Mutating a minibinder against a VOC domain protein

The starting design is a 67-residue minibinder that lays a four-stranded sheet against a helix and neighbouring strands of its target, a VOC domain-containing protein.

Target sequence: MPAAAPGRTFRYTGVTRGPEERGESDVIRKMQAVALDCADPVRLASFYAELLGGRVVADPDDSDWLEVHGFEGTPLALQRVDGYRPPEWPGQDHPQQLHLDFDVDDLEGEEKRALALGATVLERTDQLRPGANWRVYADPAGHPFCLCLH

Starting binder sequence: MNYRRVDDNTYFADADLSGDGMAIFNIYLDDNGDVTRIEAFASEDGDYSAEVARLIEEIRAEFAARK

The predicted pose of the binder on its target:
């Protein structure tokens, strides 16, 4: 529930019921979103919306937060962070925040599309390891993700 | 400038702006093909009216062609 105070608001999308209803089924209902830090949420939201065939949803009370919806799976959220520093993959000097995996039916075609949208290749693992069926890329904010042949 | 249909009456679009900026748009139409709402998100402040006007023209033509 957003506060009336100026500036940053915390996004809240959950709904809770009374204690007795929670007590009988005290489990997480669903994963509400996966959030990625970035310097430019508009560019990153555009990348994922085009990659996944989705659309961008904004929080009118928080200009630093955009979500990508309209694809199968958990929505992505793009959070602007002051002083953002991208991860360096592989390694642990500036480790990834998370690693996203996407199933594809056409690895070459989806790679071409991802690169045209602003991804870069980190490793074509399918060309390096027998039996591998995936490749690793960086999105425009530097987060690693995989395209995995289904 | 690119756009695609997200559902029967909704389009998603993006555009590079002059300089290094980018804007994205959700564009909503009624069943007659008239634009009822536009949401815009931009990486930099700017005037997007020319881009929006061109985008609307292209989307309305695509919508009409599907009928």
């Amino acid at each position: 529930m957003p506060a009336a105070a100026p500036g940053r608001t915390f996004r809240y999308t959950g709904v809770t019921r009374g204690p007795e209803e929670r007590g009988e089924s005290d489990v997480i209902r669903k994963m509400q979103a996966v959030a990625l830090d970035c310097a430019d949420p508009v560019r990153l939201a555009s990348f994922y919306a085009e990659l996944l065939g989705g659309r961008v949803v904004a929080d009118p009370d928080d200009s630093d937060w955009l979500e990508v919806h309209g694809f199968e799976g958990t929505p992505l959220a793009l959070q602007r962070v002051d002083g953002y520093r991208p991860p360096e993959w592989p390694g642990q000097d500036h480790p990834q925040q998370l690693h996203l995996d996407f199933d594809v039916d056409d690895l070459e075609g989806e790679e071409k599309r991802a690169l045209a949208l602003g991804a870069t290749v980190l490793e074509r693992t399918d060309q390096l390891r027998p039996g591998a069926n995936w490749r690793v890329y960086a999105d425009p904010a530097g987060h690693p993700f995989c395209l995995c042949l289904h | 400038m690119n756009y695609r249909r997200v559902d029967d009456n909704t389009y998603f679009a993006d555009a590079d702006l002059s300089g290094d900026g980018m804007a994205i748009f959700n564009i909503y139409l009624d069943d007659n093909g008239d634009v009822t709402r536009i949401e815009a998100f931009a990486s930099e402040d700017g005037d997007y009216s020319a881009e929006v006007a061109r985008l609307i023209e292209e989307i309305r033509a695509e919508f009409a062609a599907r009928k």

The binder's F12, M22, I24 and F41 form a nonpolar patch over target V42, S46, A49, V56, A58 and L66. Around it, binder R4, D14, D20 and N26 make hydrogen bonds, and V6 rests on target R55. Every structure here, and every gain, loss or tie in binding, is computed rather than measured.

The F41->L variant should bind less tightly than the starting design. In the binder's fourth strand, phenylalanine covers target V56, A58 and L66, a surface leucine may be too small to span. The variant has no reliable pose to confirm this.

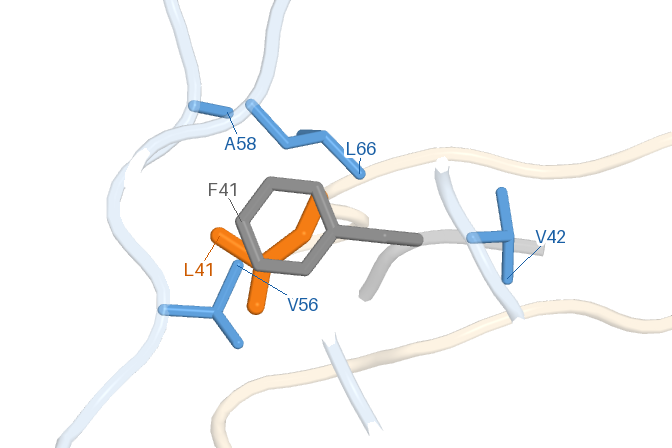
F41->L near target V42, V56, A58 and L66, with the old side chain gray, the new one orange and target residues blue. Throughout, dashed lines are the polar contacts of just the one model drawn; the discussion ignores those that don't recur across predictions.

The predicted effect of R4->K is also weaker binding, with placement uncertain. This first-strand arginine forms a salt bridge with target E50 and hydrogen bonds to the backbone of target A49 and G54. Lysine keeps the charge but probably cannot reproduce the bonds of arginine's forked tip.

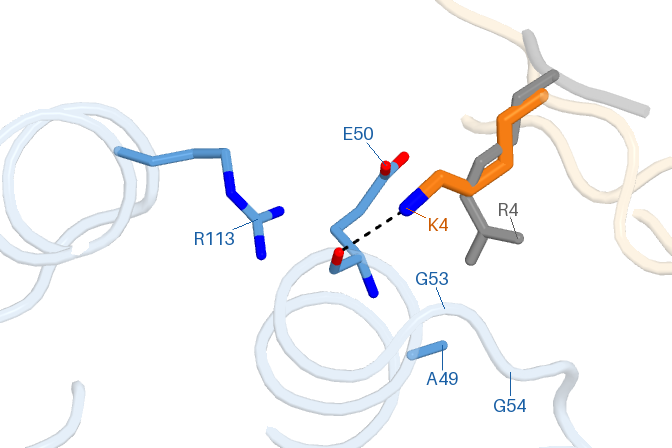
R4->K near target A49, E50, G53 and G54.

N26->V is computed to be very harmful. The third-strand asparagine hydrogen bonds to the backbone of target V56, which a valine side chain cannot do. Losing that anchor may explain why no dependable pose emerges.

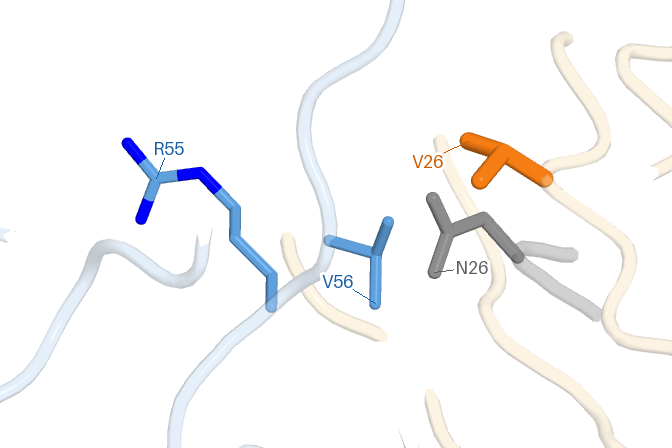
N26->V beside target R55 and V56.

The predicted verdict on I24->V + A42->R + S43->R is reduced binding. Binder I24 lies against target V42, S46 and V56, while binder A42 and S43 only graze the target. With several changes and an unresolved pose, the cause cannot be assigned.

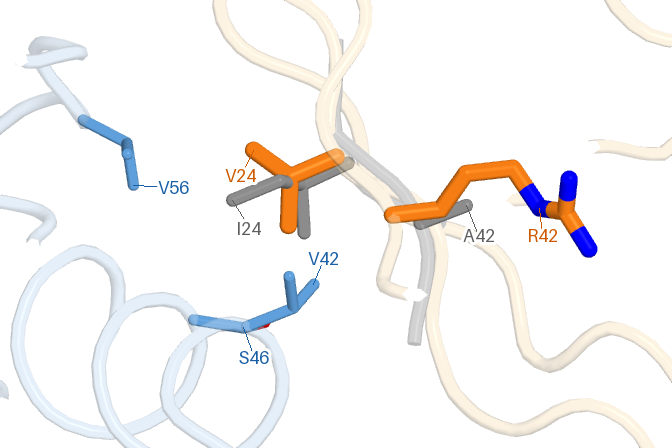
I24->V and A42->R near target V42, S46 and V56.

R4->A + F12->Y + N26->V presumably makes the binder far inferior, and its placement is unclear. It removes the polar side chains at binder positions 4 and 26 and adds a hydroxyl to the ring lying on target A49 and V56. Since N26->V alone incurs a large loss, little can be concluded about the others.

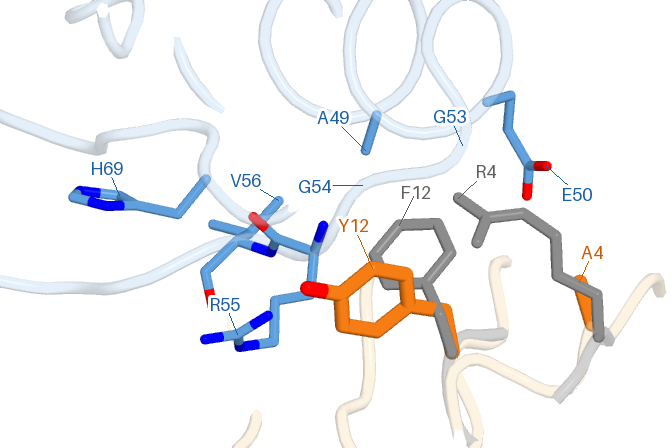
F12->Y and R4->A laid onto the earlier pose, near target A49, E50, G54 and V56.

Compared with the starting design, D14->R ranks far higher for predicted binding. The second-strand aspartate sits near target E50, a like charge. Arginine keeps the hydrogen bond to target S46 and lies against E50, so replacing repulsion with a complementary side chain is the likely benefit. Binder M22 also gains contact with target V42, while F41 loses target V56. This variant becomes the working design.

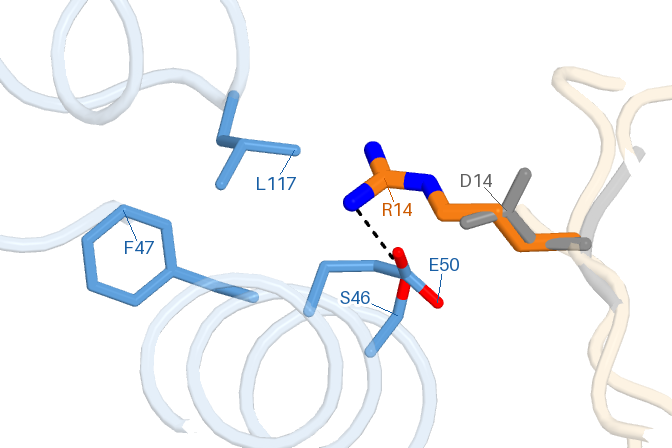
D14->R among target S46, F47, E50 and L117.

The F12->Y + N26->D + A42->H variant should bind much less tightly than the working design. Aspartate lacks the asparagine amide that can donate a hydrogen bond to the backbone of target V56. That is a plausible cause, but the pose is uncertain and the other mutations may contribute.

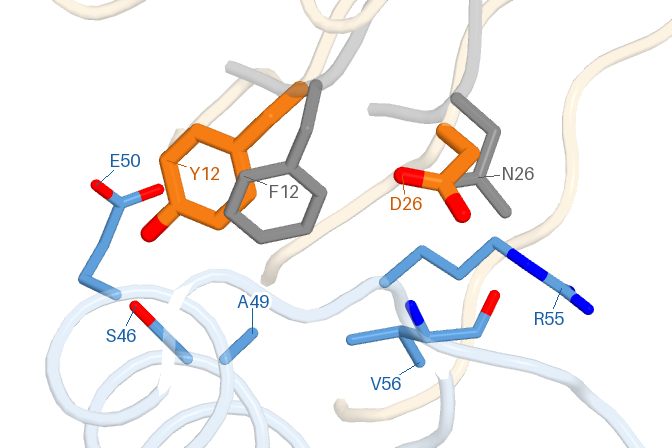
F12->Y and N26->D laid onto the earlier pose, near target A49, E50, R55 and V56.

F41->Y has little predicted effect and is not retained. Tyrosine stays on target A58 but gives up phenylalanine's contacts with target V42 and L66. Together with the leucine result, this suggests that an aromatic ring matters more than its exact contacts.

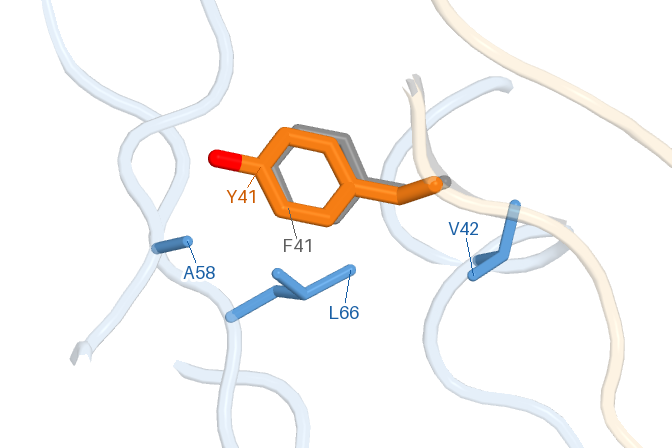
F41->Y near target V42, A58 and L66.

F12->L is computed to be strongly detrimental. The second-strand phenylalanine presses on target A49, E50 and V56, which leucine only brushes, and binder M22 loses contact with target V42 and S46. The broad ring seems necessary to fill this space.

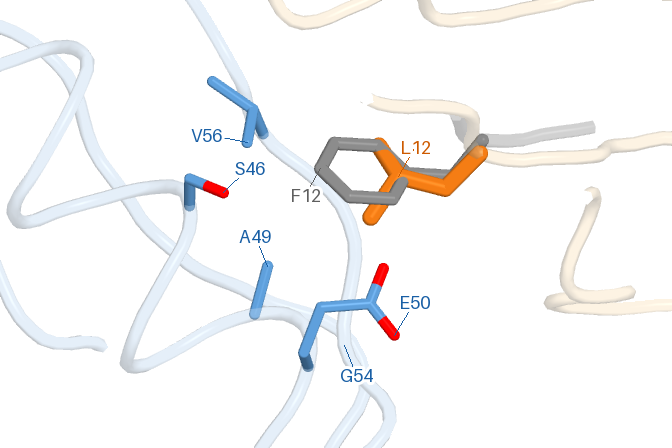
F12->L near target A49, E50, G54 and V56.

For M22->R + F41->V + A42->S, the prediction is greatly reduced binding. Methionine covers target V42, R43 and S46, whereas arginine keeps only R43 and brings a like charge to it. Valine reaches only target L66, and serine stays marginal. Binder R14 gains a salt bridge with target E50, but hydrogen bonds to target S46 and R43 disappear. Repulsion and poorer packing may both contribute.

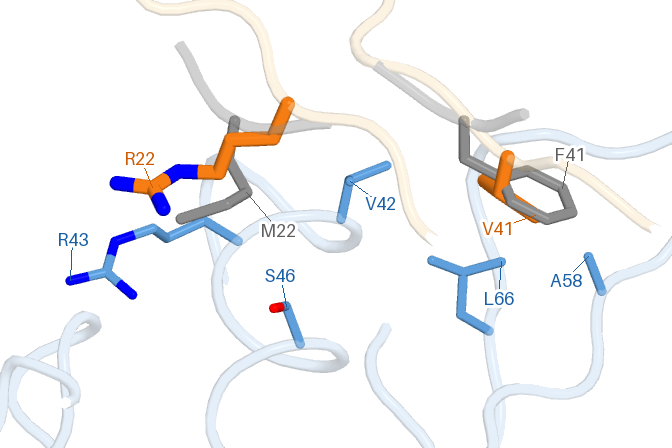
M22->R and F41->V near target V42, R43, S46, A58 and L66.

D16->E + F41->Y + K67->R is expected to make the binder superior to the working design. In the second strand, aspartate scarcely reaches target R43, but the longer glutamate forms a salt bridge with it. Tyrosine was neutral alone, and binder position 67 makes no lasting contact, so the bridge is the likeliest explanation, although it is not tested separately. All three mutations enter the working design.

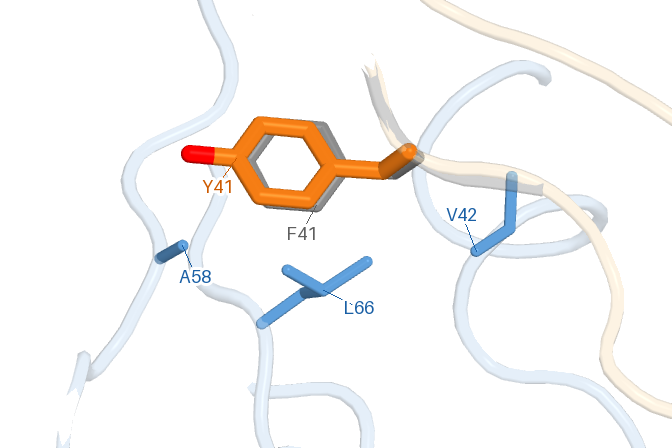
F41->Y, one of this variant's mutations, near target V42, A58 and L66.

Against the updated working design, V6->I ranks about equally for predicted binding and is set aside. Either side chain rests on target R55 from the first strand, so the extra carbon apparently adds little.

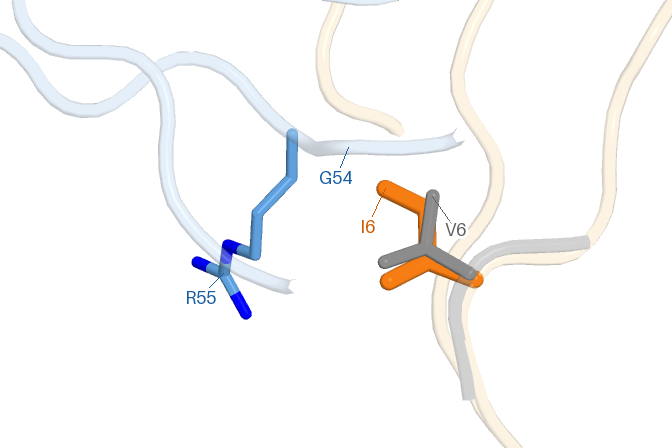
V6->I beside target G54 and R55.

The M22->Y variant should bind far less tightly. Tyrosine contacts target R43 but loses methionine's packing on target V42 and S46. R43 also loses its salt bridge with binder E16 and its hydrogen bonds to the backbone of binder D20 and G21. The rigid ring may disrupt an arrangement that flexible methionine accommodates.

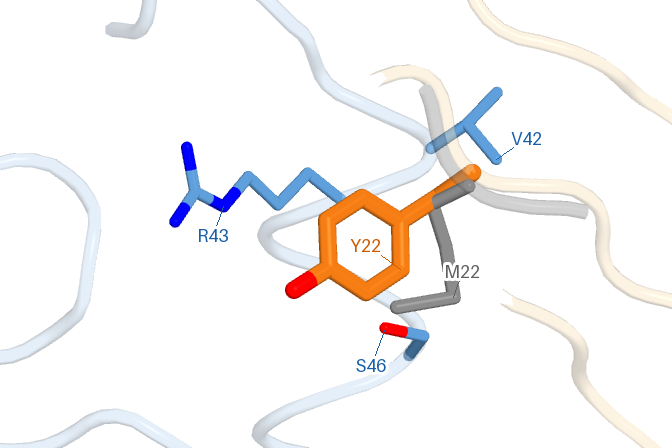
M22->Y near target V42, R43 and S46.

D20->G leaves predicted binding about where it was, and aspartate stays. Glycine gives up a salt bridge with target R43 but preserves the backbone hydrogen bond to it. With binder E16 also available to pair with R43, this charge may be redundant.

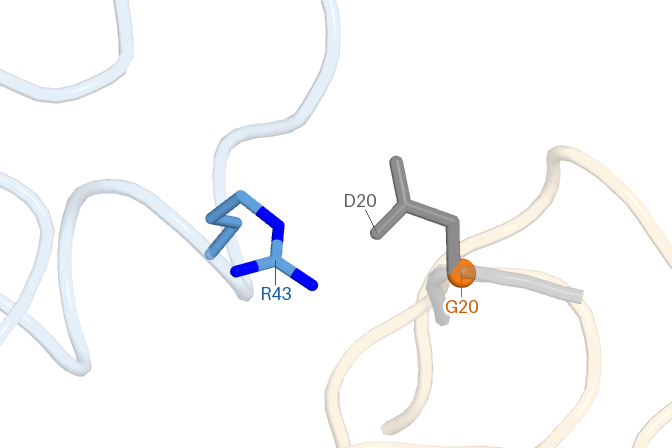
D20->G beside target R43.

R5->K is computed to be inconsequential and is not kept. Although binder position 5 adjoins R4, neither side chain makes sustained contact with the target, consistent with adjacent strand residues pointing opposite ways.

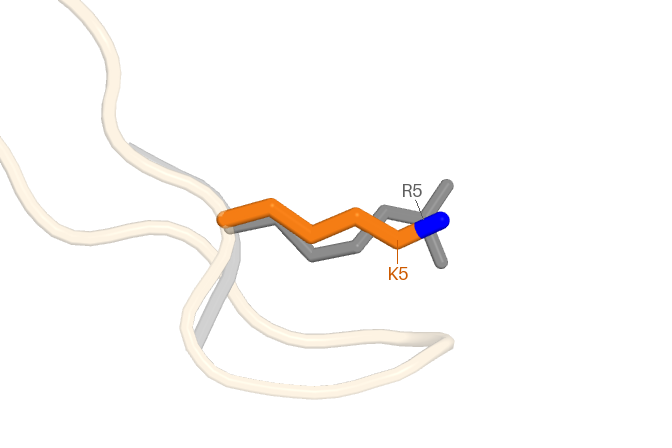
R5->K, with no target residue close enough to draw.

The predicted verdict on N32->D is unchanged binding, so asparagine remains. This binder loop position lies off the interface, and the added charge finds no steady partner.

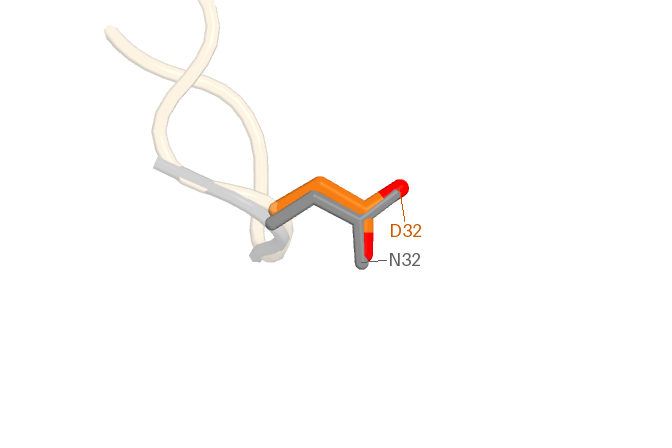
N32->D, with no target residue within drawing range.

I24->K presumably makes the binder far inferior. Isoleucine sits centrally, against target V42, S46 and V56. Lysine would force a long, charged side chain into largely nonpolar surroundings, which may be why no credible pose is found.

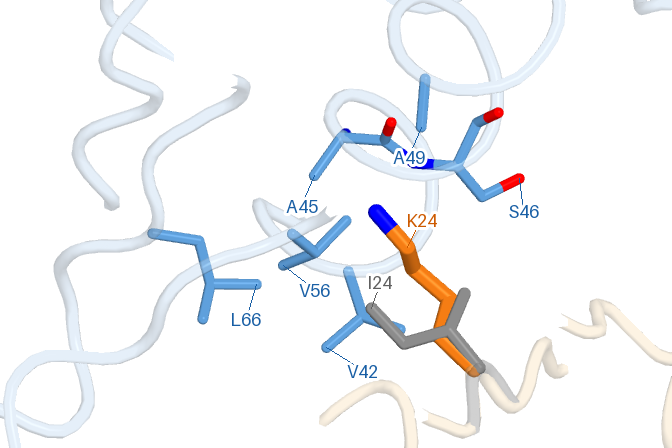
I24->K laid onto the earlier pose, among target V42, S46, A49 and V56.

E16->L + Y41->L + E44->L ranks below the working design for predicted binding. Binder L16 cannot keep the salt bridge to target R43, and L41 contacts target A58 and L66 without an aromatic ring. L44 removes a like charge near target D64 but makes only glancing contact. Any relief there seems outweighed, although the individual effects are not separable.

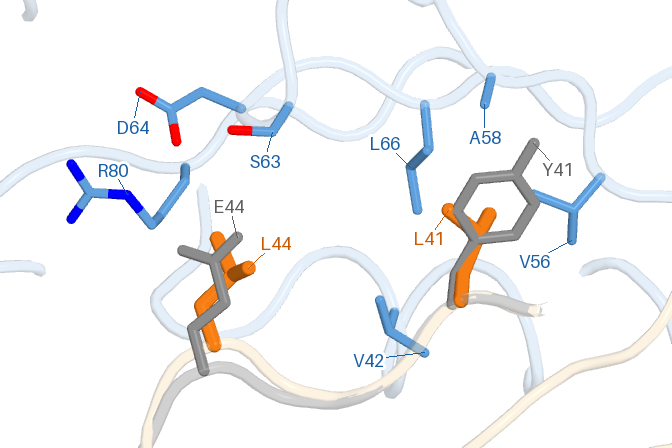
Y41->L and E44->L near target A58, S63, D64, L66 and R80.

The I24->A variant should bind more tightly than the working design. Alanine only skims target V42 and S46 and no longer reaches V56. However, binder F12 gains packing on target S46 and R55, and R4 on target E50, while M22 loses target S46. A smaller side chain may let its neighbours settle closer. The earlier valine, which came with other mutations, offers no clean test of this idea. Alanine is retained.

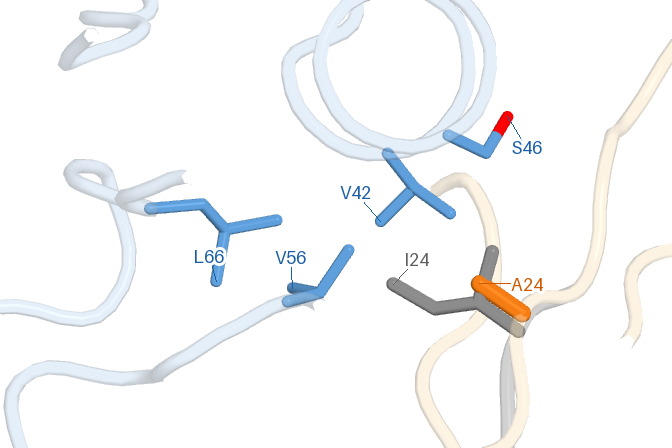
I24->A near target V42, S46, V56 and L66.

This last variant is the best overall, carrying D14->R + D16->E + I24->A + F41->Y + K67->R. It has a confidently modelled interface and is predicted to bind far better than the starting design.

Final binder sequence: MNYRRVDDNTYFARAELSGDGMAAFNIYLDDNGDVTRIEAYASEDGDYSAEVARLIEEIRAEFAARR

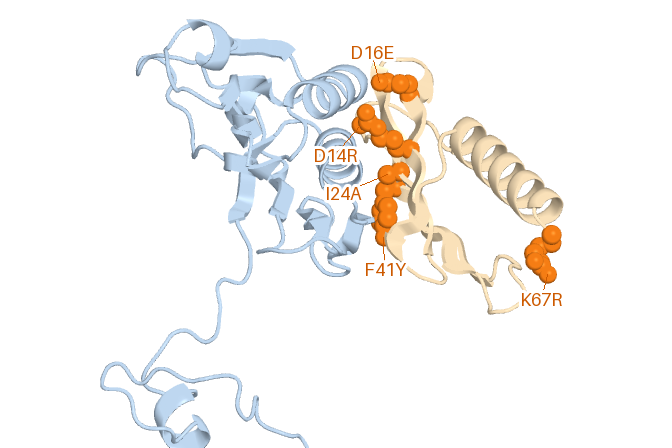
The final complex, with the target pale blue, the binder pale orange and side chains that differ from the start as orange spheres.

For this target, the predictions favor a nonpolar core with phenylalanine at binder position 12, over target A49 and V56, and phenylalanine or tyrosine at 41, over target A58. Flexible methionine suits position 22, beside target V42 and R43, and small alanine suits 24.

Around that core, they favor arginine at binder position 4 and asparagine at 26 for hydrogen bonds to the target backbone. Arginine at 14 complements target S46 and E50, while glutamate at 16 and the backbone at 20 and 21 hold target R43. Binder positions 5, 6, 20 and 32 tolerate the substitutions tried.

The predictions argue against leucine at binder position 12 or 41, tyrosine at 22, lysine at 4 or 24, valine at 26, and an acid at 14 facing target E50.